Engineer: How does an antibody grip a surface where acidic helices sit beside exposed hydrophobic side chains and loop backbone? That is the problem at this site on a DUF2237 domain-containing protein.

The target is: MTERNVLGGELEPCGTDPLTGFYRDGCCSTGPEDRGSHTICAVVTAEFLEHQRSIGNDLSTPVEQYGFPGLKPGDRWCVTAVNWLRAHEDGAAAFVVLASTHERALDVVPLAALREHAVDVPPDPGSLG

The starting antibody Fv is: VH: QVQLQESGPGLVKPSETLSLTCTVSGFSVSRSSWHWVRQAPGKGLEWLGVIFTSGSTYYNTPFTSRLTISVDTSKNQFSLKLSSVTAADTAVYYCARLEKGYLSHWGQGTLVTVSS VL: EIVLTQSPDFQSVTPKEKVTITCRASQSVLFFFHWYQQKPDQSPKLLIKHISYLDSGIPSRFSGSGSGTDFTLTINSLEAEDAATYYCQQSLEASRTFGQGTKLEIK

This is the structural model for those sequences.
Amino acid sequence: MTERNVLGGELEPCGTDPLTGFYRDGCCSTGPEDRGSHTICAVVTAEFLEHQRSIGNDLSTPVEQYGFPGLKPGDRWCVTAVNWLRAHEDGAAAFVVLASTHERALDVVPLAALREHAVDVPPDPGSLG
Amino acid sequence: QVQLQESGPGLVKPSETLSLTCTVSGFSVSRSSWHWVRQAPGKGLEWLGVIFTSGSTYYNTPFTSRLTISVDTSKNQFSLKLSSVTAADTAVYYCARLEKGYLSHWGQGTLVTVSS
Amino acid sequence: EIVLTQSPDFQSVTPKEKVTITCRASQSVLFFFHWYQQKPDQSPKLLIKHISYLDSGIPSRFSGSGSGTDFTLTINSLEAEDAATYYCQQSLEASRTFGQGTKLEIK
């Protein structure tokens, strides 16, 4: 089943090494069971990882119970839209792959904010990338 | 709009502590990661360390035992302390603001000479 | 540690000339790669961010390209004011590293 990205196209895979996605299928797919909305395909940075740790969301340490591998800078990961927005508000946003970011991310984060940090499209001159 | 300015003593004796302050204007020091970079005379740029928005720090490996970076939110400043200095620490010291991975704003730089 | 190696270290150049500076990373830095310009007695200034995006106010004669480990800064028609030292920088790791610098001088 093809889901849509924030650009209106077909949702592309986010990453497989590490294997990401709420369903661990490499895609930022979502559904009713995904209460966290793991819809933003992020390219994580050291700044983002440290920010997430400071708010109680440690993304660097593996958690075997949940099959979570621990992330390193440069890894692609489907992050929750709320936590990405918090990082953006605090000046620590991760980069975003828009083609791999599910359209439901827009329920939480304005497209302009996502585009500001996009790696797969040029920055919009009006949004200052 | 965002401006950074280094300040501190220009001369430091060997074995003492080099102490610099970066004053930030036009932006809250609590809202960004802040970096220190130095440049020995006639040499290239050397990254020293960062203080994250969380207050956590990360230092370049050769400096981990001697370097302290801190923030004073009441003065909108961040600081560098480098202990046990030698002549090899003579350099121009720059403070810088991180934005989206790159250092978008730099101070004017301040020369610190380590000499007897 | 990620090492960035620039080439050349120094180049004497003539106005209007096309100039190419290279930077090689010891491992892939993805798109976490930037160029800075430092004119004599001045602070470094951001020139190109994320491989190829010119910072605001940077003339279009400057361009950046590359991917992964091999990156290039090009000045298509050199002007006298471009005499400076150019540094590449990676931002993949918290521990930033710079290349050793490439100094351009007029003639």
């Amino acid at each position: 089943m093809t889901e849509r990205n924030v650009l209106g196209g077909e949702l592309e895979p986010c990453g497989t090494d590490p294997l990401t996605g709420f369903y661990r299928d490499g895609c930022c797919s979502t559904g009713p069971e995904d209460r966290g909305s793991h819809t933003i395909c992020a390219v994580v940075t050291a700044e983002f990882l440290e920010h997430q740790r400071s708010i109680g969301n440690d993304l660097s340490t593996p958690v075997e119970q949940y099959g979570f591998p621990g992330l390193k800078p440069g890894d692609r990961w489907c992050v929750t839209a709320v936590n990405w927005l918090r990082a953006h508000e605090d000046g620590a946003a991760a980069f975003v792959v828009l083609a791999s970011t599910h359209e439901r991310a827009l329920d939480v984060v304005p497209l302009a904010a996502l585009r500001e940090h996009a790696v797969d499209v040029p920055p919009d001159p009006g949004s200052l990338g | 709009q965002v401006q950074l300015q280094e300040s501190g003593p220009g001369l430091v004796k060997p074995s003492e502590t080099l102490s610099l302050t970066c004053t930030v204007s036009g932006f809250s020091v609590s809202r960004s990661s802040w970096h220190w970079v130095r440049q020995a005379p006639g040499k290239g740029l050397e990254w020293l360390g960062v203080i994250f928005t969380s207050g956590s720090t990360y230092y370049n490996t050769p400096f981990t035992s001697r370097l302290t970076i801190s923030v004073d939110t009441s003065k909108n400043q961040f600081s560098l302390k480098l202990s046990s200095v030698t002549a090899a620490d003579t350099a121009v010291y720059y403070c810088a603001r991180l934005e989206k991975g790159y250092l978008s704003h730099w101070g004017q730089g301040t020369l610190v000479t380590v000499s007897s | 540690e990620i090492v960035l190696t620039q080439s050349p270290d120094f180049q004497s150049v003539t106005p209007k000339e096309k100039v190419t500076i290279t930077c090689r990373a010891s491992q892939s830095v993805l798109f976490f790669f930037h160029w800075y310009q430092q004119k004599p007695d001045q602070s470094p200034k951001l020139l190109i961010k994320h491989i190829s995006y010119l910072d605001s106010g940077i003339p279009s004669r400057f361009s950046g390209s590359g991917s992964g480990t091999d990156f290039t800064l090009t000045i298509n028609s050199l002007e006298a004011e471009d005499a400076a030292t150019y540094y590449c920088q990676q931002s993949l790791e918290a521990s930033r590293t710079f290349g050793q610098g490439t100094k351009l001088e007029i003639k």

Analyst: It has to accommodate charge, nonpolar surface and hydrogen-bonding groups together. All structures and binding outcomes here are computed, with no measurements behind them. H: and L: mark the antibody's heavy and light chains, each numbered sequentially, and unprefixed residues are the target's.

Engineer: The first round makes H:R31->N and H:S33->Y in CDR-H1. The arginine hydrogen-bonds to the backbone of E89, and the serine only grazes E47. What happens?

Analyst: The variant is predicted to bind far more weakly. It has no reliable pose, so its contacts are unknown. Asparagine may be too short to reach E89, or tyrosine too bulky beside E47.

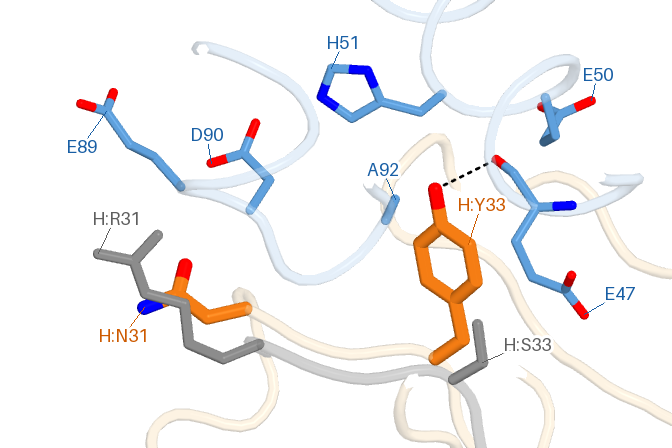
H:R31->N and H:S33->Y near E47, E50, E89 and D90, with old side chains gray, new ones orange and target residues blue. Dashes in these pictures mark polar contacts in a single prediction; a bond that most other predictions lack is treated as absent in the text.

Engineer: Back on the starting design, what about L:L92->I in CDR-L3, where the leucine rests against P73?

Analyst: Predicted affinity is far lower, and the model cannot place the antibody with confidence. Isoleucine is just as hydrophobic but branches nearer the backbone, so shape may matter here.

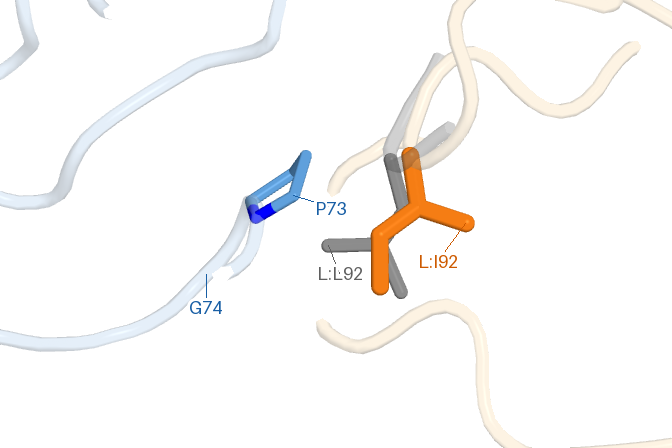
L:L92->I beside P73 and G74.

Engineer: Next are H:K100->G in CDR-H3 and L:Y53->R in CDR-L2. The lysine forms a salt bridge with E116, hydrogen-bonds to the E116 and L128 backbones and touches H117. The tyrosine lies against P123.

Analyst: That pair is predicted to bind worse and is dropped. No dependable pose emerges. Glycine cannot replace the lysine's charge or reach, a plausible cost, though the two swaps are not separated.

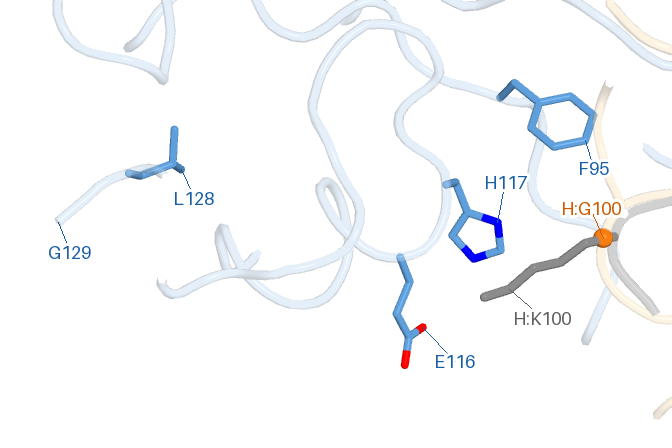
H:K100->G near E116, H117 and L128.

Engineer: Suppose that same lysine changes by H:K100->N, together with H:F52->K in CDR-H2, where the ring lies across E47 and E50.

Analyst: Binding is predicted to be much weaker, with no trustworthy geometry. Lysine near two glutamates sounds attractive, but it may replace the flat ring poorly, and asparagine gives up the charge that pairs with E116.

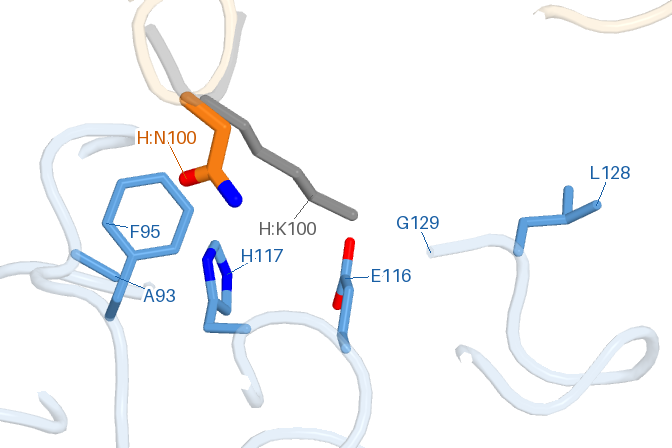
H:K100->N near E116, H117 and L128, with the variant laid onto the earlier design's pose.

Engineer: And H:F52->Y over those glutamates, with H:S56->L? The serine, also in CDR-H2, sits against E50 and hydrogen-bonds to it and R53.

Analyst: This is predicted to bind far worse, so the start remains the best design so far. The pose is uncertain. Leucine cannot make the serine's side-chain hydrogen bonds, and tyrosine's hydroxyl may bring its own cost.

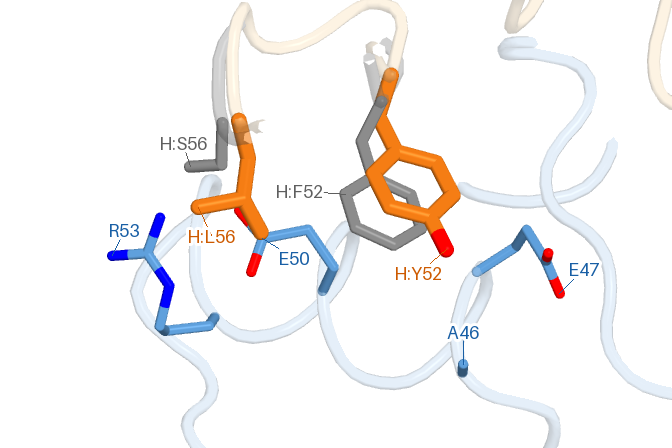
H:F52->Y and H:S56->L near E47, E50 and R53, overlaid on the earlier design's pose.

Engineer: What of H:R31->K and L:R96->K? The first arginine bonds to the E89 backbone, and the second, in CDR-L3, forms a salt bridge with E47.

Analyst: The variant is predicted to bind far more tightly, and both swaps carry forward. H:K31 now lies against D90 and forms a salt bridge with it, while L:K96 keeps the bridge to E47. The new charge pair is a likely reason, but neither swap appears alone.

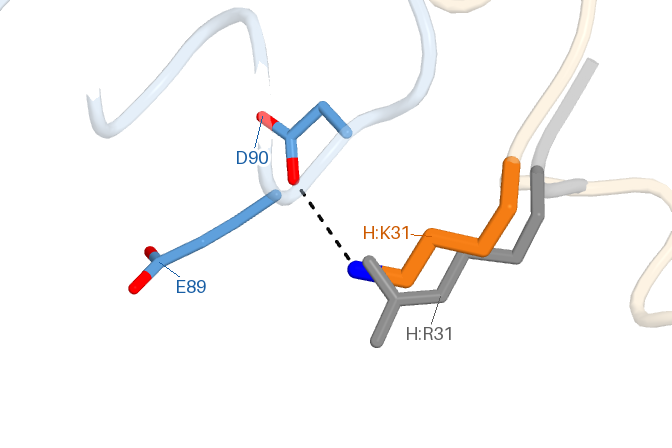
H:R31->K beside E89 and D90.

Engineer: On that design comes H:F52->L alone, replacing the ring that covers E47 and E50.

Analyst: Predicted affinity is much lower, so phenylalanine stays. Leucine still meets E50 but loses E47. Glutamates have nonpolar stems beneath their charged tips, and a broad ring probably covers both better.

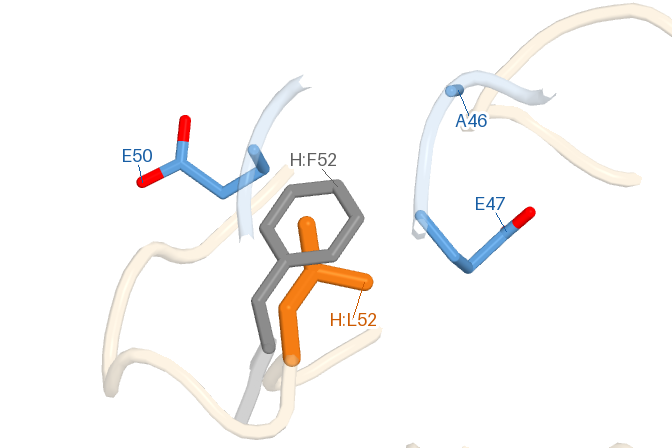
H:F52->L near A46, E47 and E50.

Engineer: The next round pairs L:L30->Q in CDR-L1 with L:E93->G in CDR-L3. The leucine contacts G74, while the glutamate just brushes A46.

Analyst: This is predicted to bind better and becomes the best design so far. L:Q30 keeps the G74 contact and adds a hydrogen bond to its backbone, and L:G93 only skims A46 and P73. The added bond might help, as might removing an acid near an acidic surface.

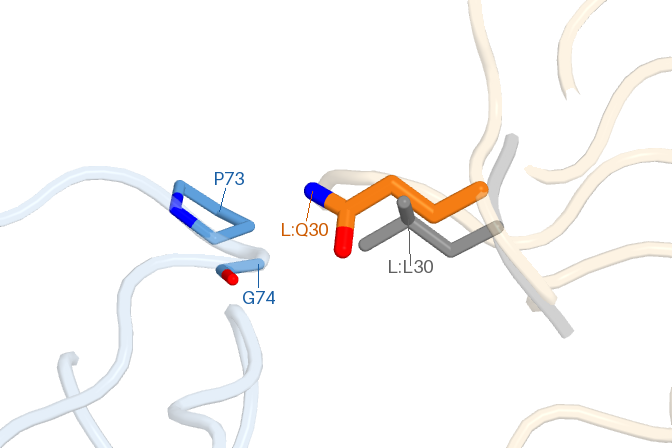
L:L30->Q beside P73 and G74.

Engineer: How about H:F52->Y with L:Y53->T? The phenylalanine spans E47 and E50, and in this design L:Y53 has no consistent contact.

Analyst: The pair is predicted to bind far more weakly and is discarded. H:Y52 still covers both glutamates and L:T53 makes no lasting contact, so the contacts don't explain it. An awkwardly buried hydroxyl is one possibility.

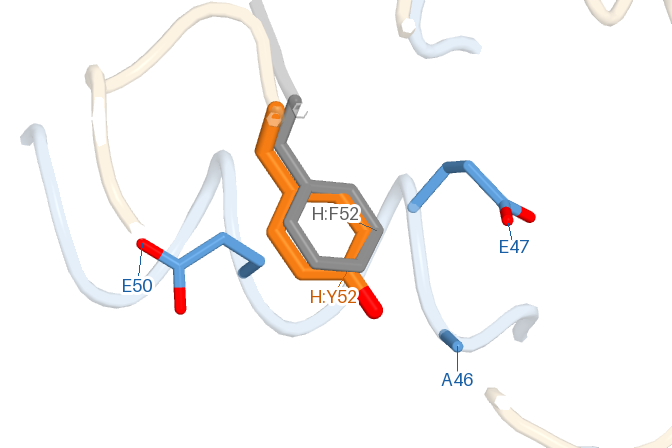
H:F52->Y near A46, E47 and E50.

Engineer: Then H:F52->L at those glutamates, now with L:F32->G. That CDR-L1 ring nestles against V43, G74 and F95.

Analyst: Far worse binding is predicted, with no credible pose, and neither swap is kept. Glycine probably leaves the hydrophobic patch uncovered, but H:F52->L is already costly alone, so the share of L:F32->G is unknown.

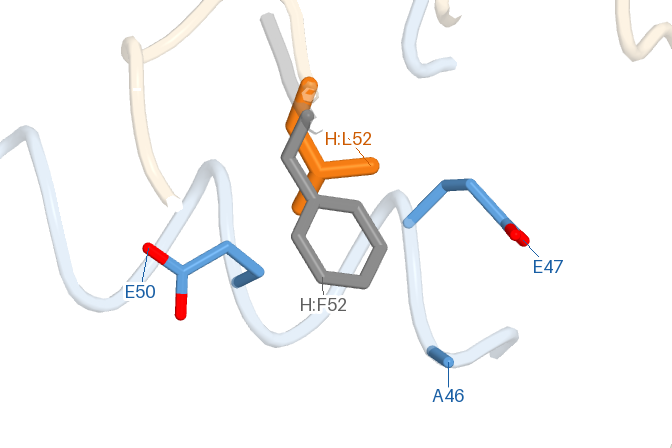
H:F52->L near E47 and E50, superimposed on the earlier design's pose.

Engineer: What does H:G101->E do in CDR-H3? The glycine has no stable contact with the target.

Analyst: Predicted affinity is far higher, making this the best design so far. H:E101 settles against T45 and F95, despite the like charge of nearby E47. Elsewhere, H:K100 gains a hydrogen bond to the G126 backbone, L:H50 gains one to the L128 backbone, and L:K49 leans on G129. Filling empty space apparently outweighs the repulsion.

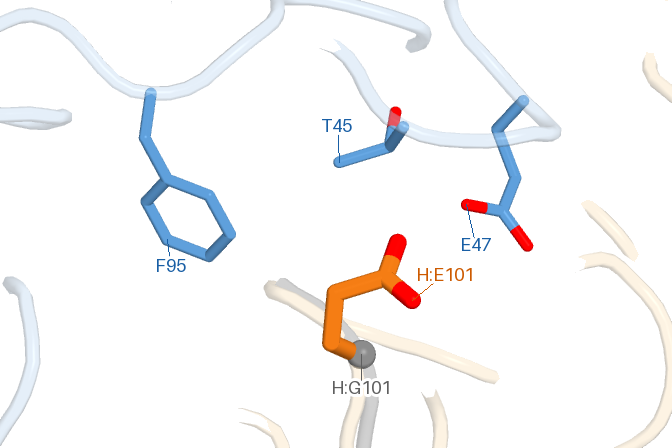
H:G101->E among T45, E47 and F95.

Engineer: From there, take L:Y53->H and L:G93->K. The tyrosine now rests on L128 and G129, and the glycine lightly touches A46, E47 and P73.

Analyst: Predicted binding is about the same, so neither is adopted. L:H53 has no settled contact, and L:K93 only grazes A46. The newly gained contacts with G126, L128 and G129 also vanish, suggesting that they contribute little.

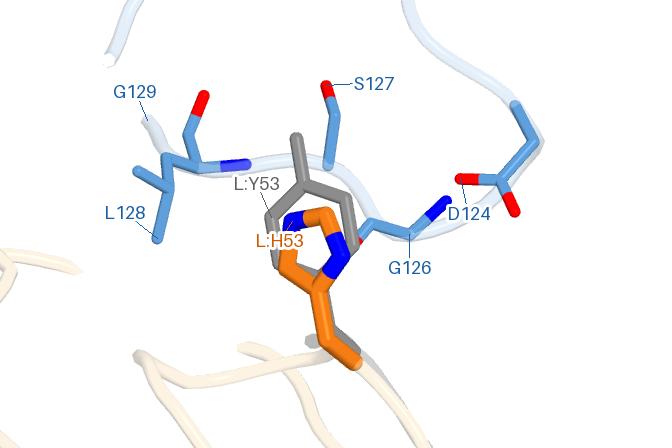
L:Y53->H near G126, S127, L128 and G129.

Engineer: And H:E101->G with L:Y53->T? The glutamate lies on T45 and F95, the tyrosine on L128 and G129.

Analyst: That variant is predicted to bind much worse and is set aside. Neither new residue holds a contact, and the same contacts with the target's tail disappear. Since the previous round loses those without penalty, the missing H:E101 packing is the likelier cause, though threonine may contribute.

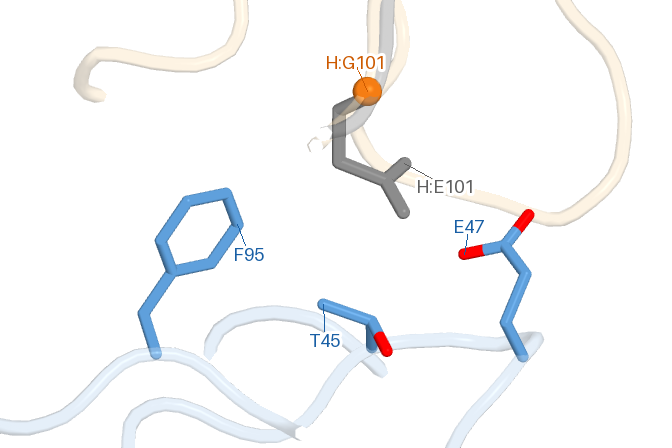
H:E101->G near T45, E47 and F95.

Engineer: What about L:Y53->V, at L128 and G129, plus L:G93->V, at the fringe of A46, E47 and P73?

Analyst: Predicted affinity hardly changes, and the best design so far stands. L:V53 loses touch with the target, L:V93 merely brushes A46, and those tail contacts go again. Both positions seem peripheral.

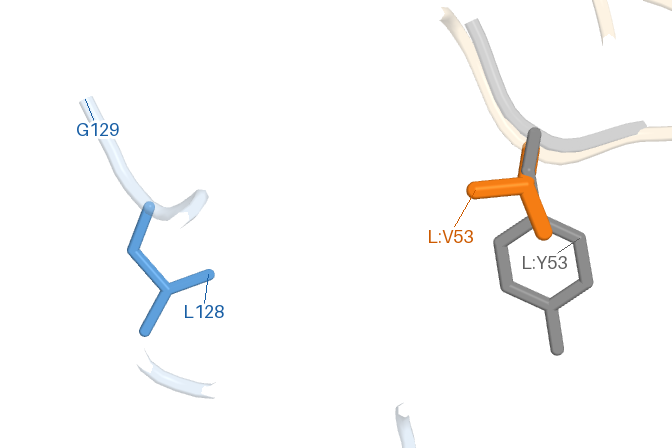
L:Y53->V near L128 and G129.

Engineer: L:G93->E alone restores the starting residue, where glycine skims A46, E47 and P73. How does it fare?

Analyst: It is predicted to bind about equally well, and glycine stays. The glutamate scarcely reaches A46, which may be why its charge matters little, at least in this design.

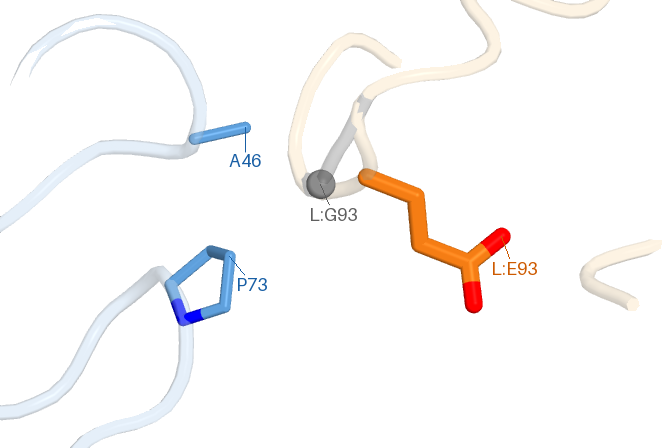
L:G93->E near A46 and P73.

Engineer: Now L:Q30->L with L:Y53->R. The glutamine touches G74 and bonds to its backbone, and the tyrosine sits on L128 and G129.

Analyst: Predicted binding is essentially level, so neither carries forward. L:L30 touches G74 without the hydrogen bond, L:R53 lies against P123, and the tail contacts drop away again. The G74 bond looks dispensable here, unless arginine compensates. The earlier gain from L:L30->Q with L:E93->G therefore remains unexplained.

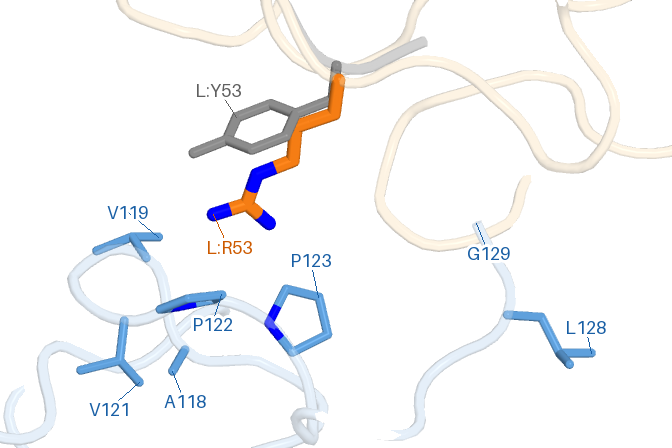
L:Y53->R near P123, L128 and G129.

Engineer: Which design is best overall?

Analyst: The one carrying H:R31->K, H:G101->E, L:L30->Q, L:E93->G and L:R96->K. It is predicted to bind far more tightly than the start, with a confidently modelled interface.

Its sequence is: VH: QVQLQESGPGLVKPSETLSLTCTVSGFSVSKSSWHWVRQAPGKGLEWLGVIFTSGSTYYNTPFTSRLTISVDTSKNQFSLKLSSVTAADTAVYYCARLEKEYLSHWGQGTLVTVSS VL: EIVLTQSPDFQSVTPKEKVTITCRASQSVQFFFHWYQQKPDQSPKLLIKHISYLDSGIPSRFSGSGSGTDFTLTINSLEAEDAATYYCQQSLGASKTFGQGTKLEIK

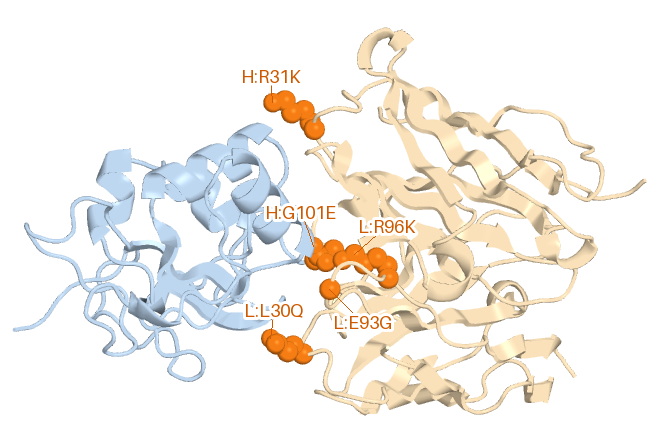
The final complex, with the target pale blue, the antibody pale orange and side chains that differ from the start as orange spheres.

Engineer: So what does this target want from a binder?

Analyst: The predictions favor phenylalanine at H:52 across E47 and E50, and a side chain at H:101 that reaches T45 and F95, as glutamate does. They favor lysines at H:31 and L:96, taken together, facing D90 and E47, and leucine at L:92 against P73.

In the modelled interface, H:S54 and H:S56 also offer hydroxyls to E50, H:K100 bonds to target backbone, and L:F31 and L:F32 cover V43 and F95, though no swap isolates their contributions. L:93 tolerates varied side chains, and L:30 and L:53 appear fairly permissive, although threonine at L:53 occurs only in pairs predicted to bind far worse.

The predictions argue against replacing H:F52, putting isoleucine at L:92 or leaving glycine at H:101. Even on this acidic surface, they favor judging a side chain by its fit as well as its charge.